# A minibinder for a mixed apolar and charged site

Exposed apolar side chains lying among charged ones pose a double problem: a binder must cover the former without stripping water from the latter and leaving them unpaired. The site studied here, on a polymerase beta nucleotidyltransferase domain-containing protein from Eubacteriales, presented such a mixture.

Target sequence: MAPYSIDELKNIIAPIADAHGVESVSVFGSYSRGEALADSDVDLKIEKGRLRSLFQLSGFRLAVEDALHLPVDMVTTEASDPDFLEMIRKEEVLLYQNA

Starting 94-residue minibinder: SEEKERITEELVEEVIEKMEKLVNELIKKVPRFTDELVDKLFEELEKRGEIMKEELKQKGFTDEEAEKIKKRFVKLLKAEIRSVVRIYNKLMAQ

Computed backbone of the complex, before any changes:
Amino acid sequence: MAPYSIDELKNIIAPIADAHGVESVSVFGSYSRGEALADSDVDLKIEKGRLRSLFQLSGFRLAVEDALHLPVDMVTTEASDPDFLEMIRKEEVLLYQNA
Amino acid sequence: SEEKERITEELVEEVIEKMEKLVNELIKKVPRFTDELVDKLFEELEKRGEIMKEELKQKGFTDEEAEKIKKRFVKLLKAEIRSVVRIYNKLMAQ
Repeated sequence: MAPYSIDELKNIIAPIADAHGVESVSVFGSYSRGEALADSDVDLKIEKGRLRSLFQLSGFRLAVEDALHLPVDMVTTEASDPDFLEMIRKEEVLLYQNA
Repeated sequence: SEEKERITEELVEEVIEKMEKLVNELIKKVPRFTDELVDKLFEELEKRGEIMKEELKQKGFTDEEAEKIKKRFVKLLKAEIRSVVRIYNKLMAQ
């Protein structure tokens, strides 16, 4: 049983993403497929926006991990191979998009 | 200082770009990241981190300042590389 629904992930992550200047956040993996269990990692794809440095990216990851009490793995659109991103696109669910 | 922060960001970004290129090249060539391959990536990162430390010192940082920056940077970039590795291996196992 997943500890969070997609709507709960949106509600928790969106204000953190907004505060950190992230352009967009999508979830993929077990959460997006409805297969998440109590100990499942949360897999996120990030479009960085105003979040520029490695230190800022780490701060965002830690903030999300602290709020969810789960491990978070992240990839960014800016640093990732296009074919790799296409694999994620097939199953991703948008959680937050900067207006 | 603002100048030291700017220098740090420039040198750190150079290392990040090289490591991102290596990871993305491997994604095109391997069906998964083995433990041995990850160890080699981290060895390369450590090597580049030491080079960055010496460059910081040449630009006026103390040894203690440069070591602290290198240690924090290497730790953080390893975590980001592990994220990519875990995600890629999971997607390829599907």

All structures and changes in binding came from computation, not experiment. The binder met the target mainly through its first and third helices. Each round was built on and compared with the current lead, initially the starting design, and edits were carried forward only where stated.

## The middle of the third helix

Round 1 introduced V84M/Y88F. Binder Val84 had touched target Val75 and Phe84, and binder Tyr88 had rested against the same phenylalanine. The pair was predicted to impair binding. Both replacements kept those contacts and Met84 also reached target Ser80, but binder Ser83 lost its hydrogen bond to target Arg61. The longer methionine may have crowded the interface, although neither edit was tested alone.

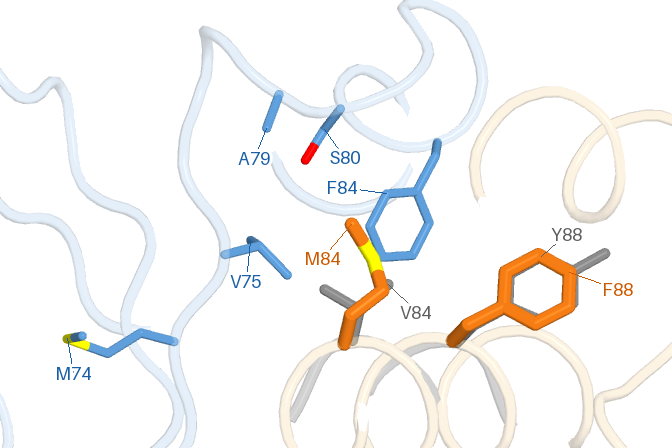
V84M/Y88F, with old side chains in gray, new ones in orange, and target residues including Val75, Ser80 and Phe84 in blue. Here and below, any dashes link polar atoms that lie close in one sampled model; the text follows the consensus of the predictions, so the two can differ.

In round 2, A79V replaced a binder alanine that only grazed target Arg61. Predicted affinity increased, and the variant became the current lead. Valine lay against the arginine, probably covering more of its aliphatic stem, while binder Lys90 gained a salt bridge to target Asp41.

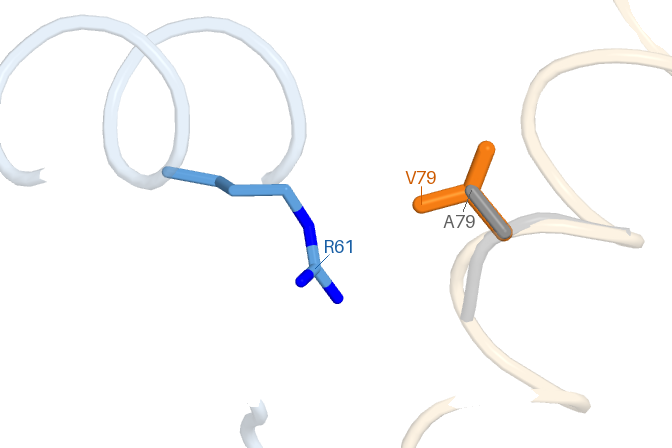
A79V beside target Arg61.

Round 3 tested V84W, where the binder valine contacted target Phe84. The edit was predicted to destabilize the complex greatly. Tryptophan touched target Val75 as well, but binder Asn24 lost its hydrogen bonds to the backbone of target Ala79 and Asp81. Together with the methionine variant, this suggested that there was little spare room at position 84.

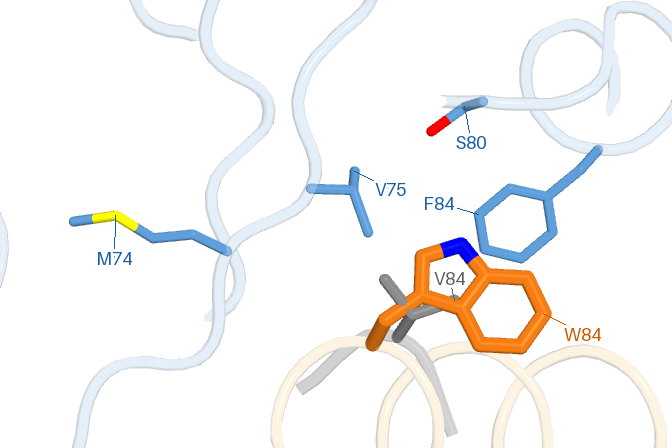
V84W among target Met74, Val75, Ser80 and Phe84.

Binder Leu76, which lay against target Leu54, Phe55 and Ser58, was shortened by L76V in round 4. The change was predicted to be harmless but offered no advantage and was not kept. Valine gave up the serine contact, while binder Leu77 reached target Leu54, perhaps in compensation.

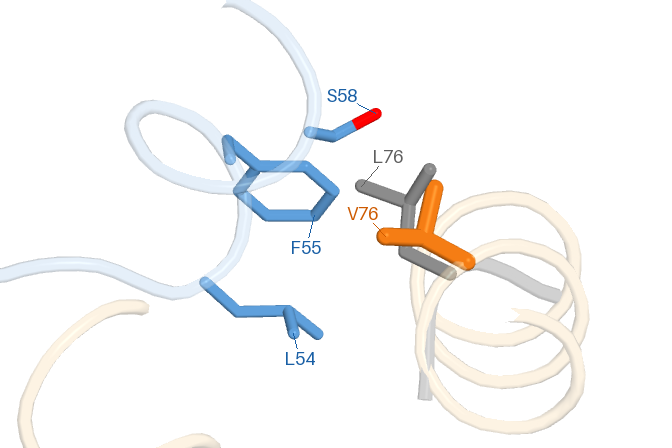
L76V facing target Leu54, Phe55 and Ser58.

## Polar contacts and the neighboring apolar patch

Round 5 combined R86E/L91E. Binder Arg86 had formed a salt bridge with target Asp73, and binder Leu91 had nestled among target Phe84, Met87 and Ile88. Predicted affinity decreased sharply, and the binder could not be placed reliably on the target. Plausible causes were repulsion from the aspartate and the cost of bringing a charge onto apolar surface.

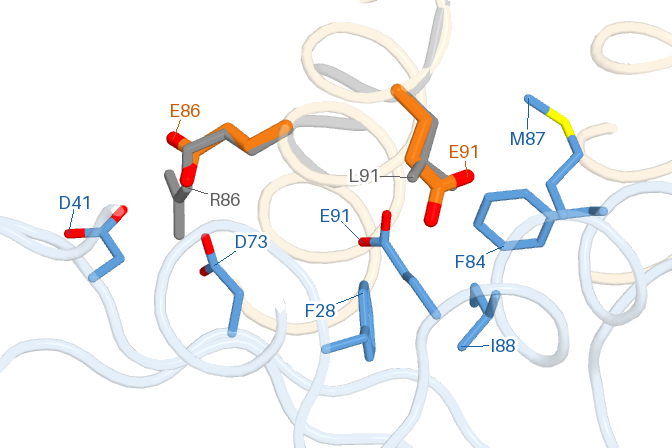
R86E/L91E laid onto the current lead's pose, near target Asp73, Phe84, Met87 and Ile88.

S83M/L91V, in round 6, altered the same leucine along with binder Ser83, which hydrogen-bonded to target Arg61, Asp73 and the Met74 backbone. The combination was predicted to be very harmful. Methionine made none of those bonds, valine fell short of target Ile88, and the salt bridge from binder Glu80 to target Arg61 disappeared. Either edit could have been responsible.

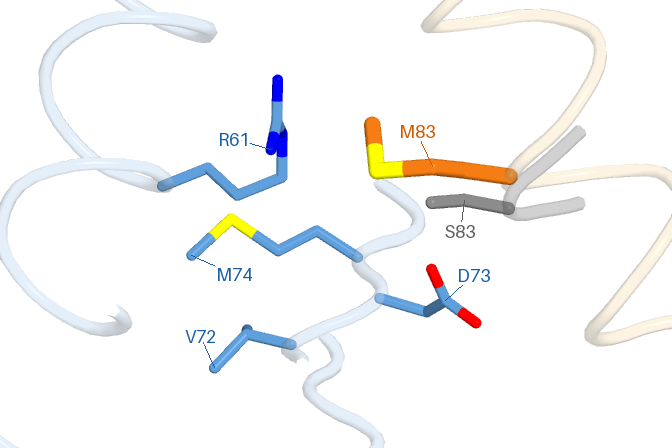
S83M with target Arg61, Val72, Asp73 and Met74.

Round 7 applied N24F/K90T. Binder Asn24 had bonded to the backbone of target Ala79 and Asp81, and binder Lys90 had paired with target Asp41 and Asp43. These edits were predicted to impair binding severely. Phenylalanine spread over target Ala79, Ser80, Asp81 and Phe84, whereas threonine found no lasting partner. The added apolar contact apparently could not repay the lost polar bonds.

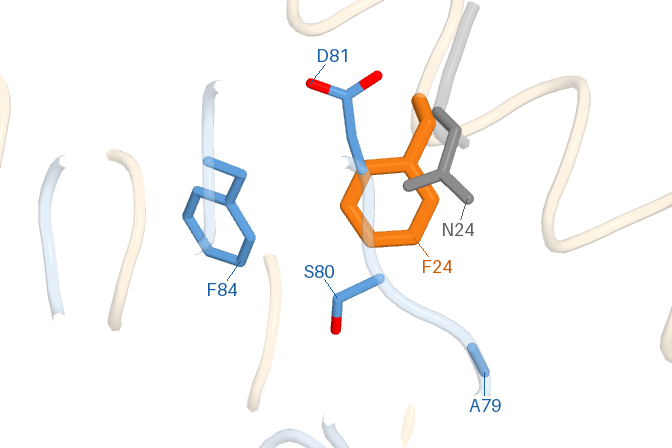
N24F against target Ala79, Ser80, Asp81 and Phe84.

In round 8, N24E/R86D replaced the binder's backbone-bonding asparagine and its arginine partner for target Asp73. A large decrease in predicted affinity followed, with no dependable model of the complex. The new carboxylates would have faced target Asp81 and Asp73, so repulsion at either site was a reasonable inference.

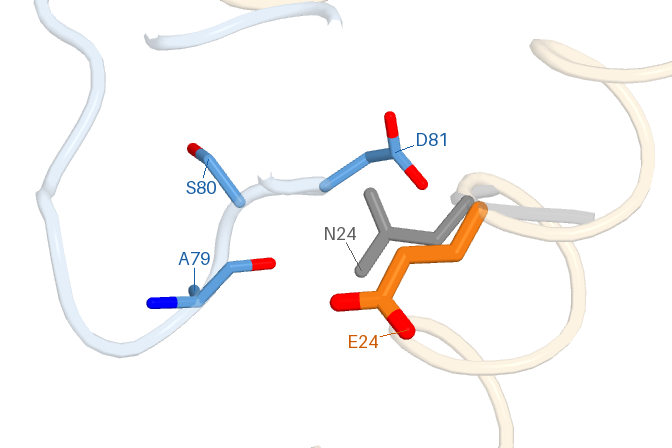
N24E superimposed on the current lead's pose, beside target Ala79, Ser80 and Asp81.

Round 9 tested R72A/L91E, changing binder Arg72, which leaned on target Phe55, and again binder Leu91 on the apolar patch. The pair was predicted to destabilize the complex strongly. Alanine made no persistent contact. The new glutamate formed a salt bridge with target Arg33, but abandoned the patch and sat near target Asp43 and Glu91. Lost apolar contact and like charges probably outweighed that bridge, though the share due to R72A was unresolved.

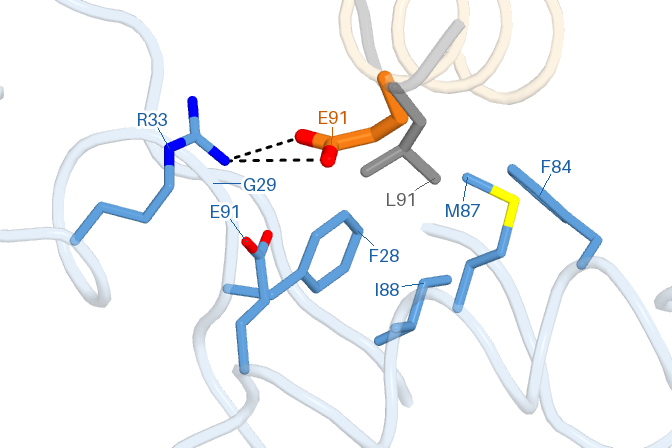
L91E amid target Arg33, Phe84, Met87, Ile88 and Glu91.

## Around target Arg61, Leu54 and the Ala79 loop

Binder Val79, in contact with target Arg61, was enlarged by V79Y in round 10. Predicted affinity decreased. Tyrosine kept that contact and hydrogen-bonded to target Glu65, but binder Ser83 lost its hold on target Met74. The position seemed to suit a modest side chain, with a large ring disturbing the next helical turn.

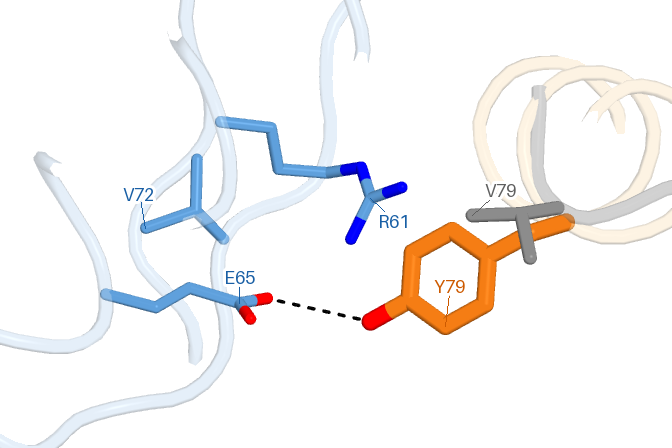
V79Y near target Arg61, Glu65 and Val72.

Round 11 introduced E20M/L76D. Binder Glu20 had touched target Ala79, and binder Leu76 had covered target Leu54, Phe55 and Ser58. Predicted affinity was essentially unchanged, so the current lead stood. Methionine preserved the alanine contact, while aspartate left Phe55 and hydrogen-bonded to Ser58. As in round 4, position 76 appeared tolerant, although the two edits might have offset each other.

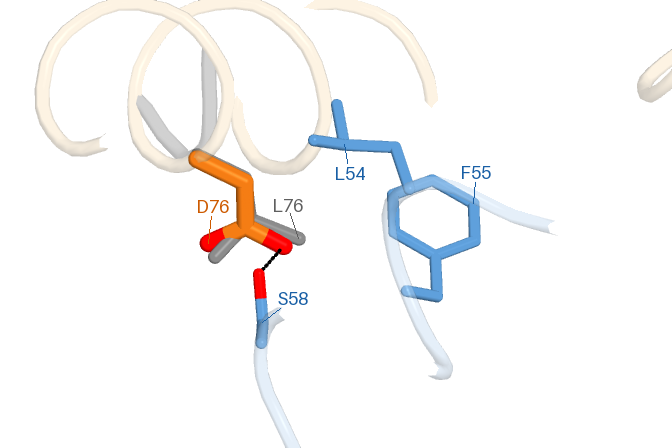
L76D alongside target Leu54, Phe55 and Ser58.

In round 12, E20M/F73M paired the same edit opposite target Ala79 with replacement of binder Phe73, which abutted target Leu54. This combination was predicted to improve binding and became the current lead. Binder Met20 still touched the alanine, Met73 only brushed the leucine, and binder Val12 now reached it. Removing a charge near target Asp81 or making room around Leu54 may have helped, but neither edit was isolated.

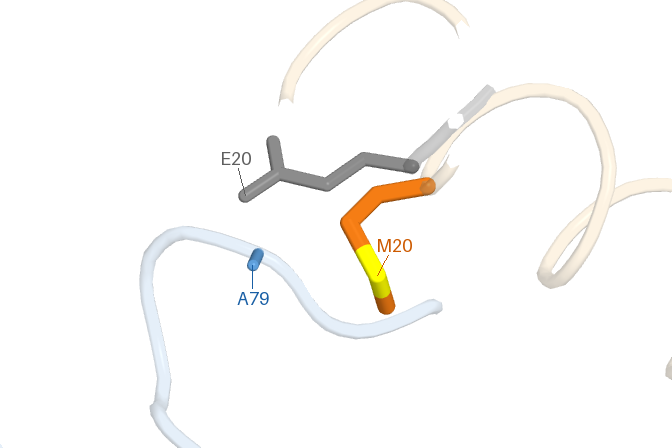
E20M opposite target Ala79.

Round 13 examined K28Y, at a binder lysine salt-bridged to target Asp81. The edit was predicted to be harmful. Tyrosine instead contacted target Asp83 and bonded to its backbone, apparently a poor exchange for a positive charge beside this acidic stretch.

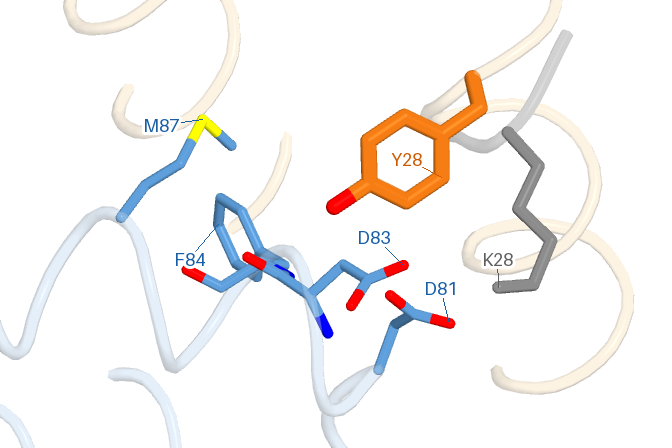
K28Y with target Asp81, Asp83, Phe84 and Met87.

## The target's strands and the Phe55 flank

R72W/I87A followed in round 14. Binder Arg72 had touched target Phe55, and binder Ile87 had spanned target Phe28, Asp73 and Phe84. The edits were predicted to destabilize the complex. Tryptophan gained no new partner, alanine retained only Phe28, and binder Val84 parted from target Phe84. An underfilled center was a likely cause, though an effect of the tryptophan could not be excluded.

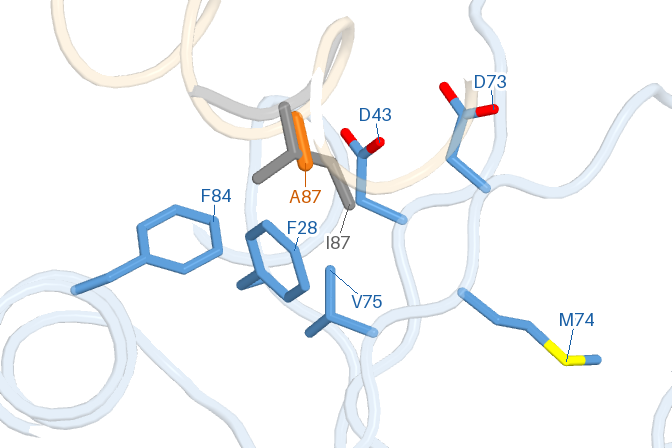
I87A surrounded by target Phe28, Asp73, Val75 and Phe84.

In round 15, K90I replaced the binder lysine paired with target Asp43. This was predicted to impair binding. Isoleucine did not engage the target consistently, and binder Ser83 lost its bond to the target Met74 backbone. Although binder Arg86 gained a salt bridge to target Asp41, the result, like that for the threonine variant, suggested a preference for positive charge at position 90.

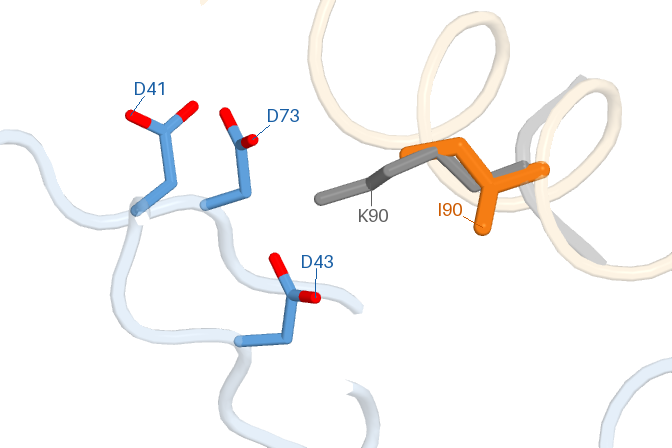
K90I near target Asp41, Asp43 and Asp73.

Round 16 combined I16G/R86V. Binder Ile16 had contacted target Leu54, and binder Arg86 had paired with target Asp73. The edits were predicted to stabilize the complex and were carried forward. Glycine made no lasting contact, and valine scarcely reached the aspartate. However, binder Thr8 now met target Phe55, and binder Glu13 touched target Ser53 and hydrogen-bonded to the Leu54 backbone. Removing bulk may have let the first helix settle closer, although the edits were not separated. The Arg86 salt bridge appeared dispensable in this setting.

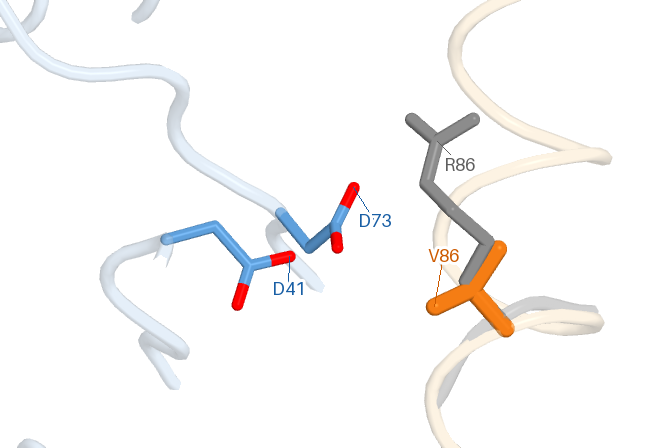
R86V beside target Asp41 and Asp73.

## The interface as a whole

The best design carried I16G/E20M/F73M/A79V/R86V and was predicted to bind far better than the starting design.

Final sequence: SEEKERITEELVEEVGEKMMKLVNELIKKVPRFTDELVDKLFEELEKRGEIMKEELKQKGFTDEEAEKIKKRMVKLLKVEIRSVVVIYNKLMAQ

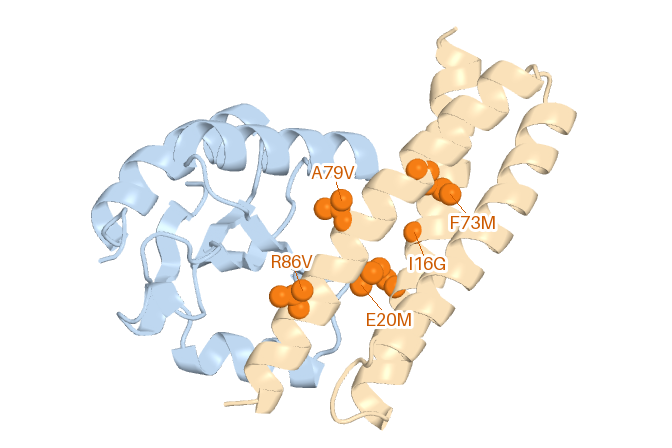
The final complex, with the target in pale blue, the binder in pale orange, and side chains that differ from the start as orange spheres.

The predictions favored a closely fitted apolar center, with binder Val84, Ile87 and Leu91 around target Phe84. Beside it, they favored compact hydrogen-bonding residues, binder Asn24 and Ser83, against exposed target backbone, and lysines at binder positions 28 and 90 facing target aspartates. Support for positions 24, 83, 87 and 91 came only from paired edits. Valine suited binder position 79 better than alanine or tyrosine, while positions 16, 73 and 76, around target Leu54, accepted substitution, as did position 20.

The models disfavored extra bulk at binder position 84, large apolar replacements for the backbone-bonding residues, and variants that shortened positions 87 or 91 or placed acids at 24, 86 or 91. New contacts were generally not predicted to help when they came at the expense of the central hydrogen bonds.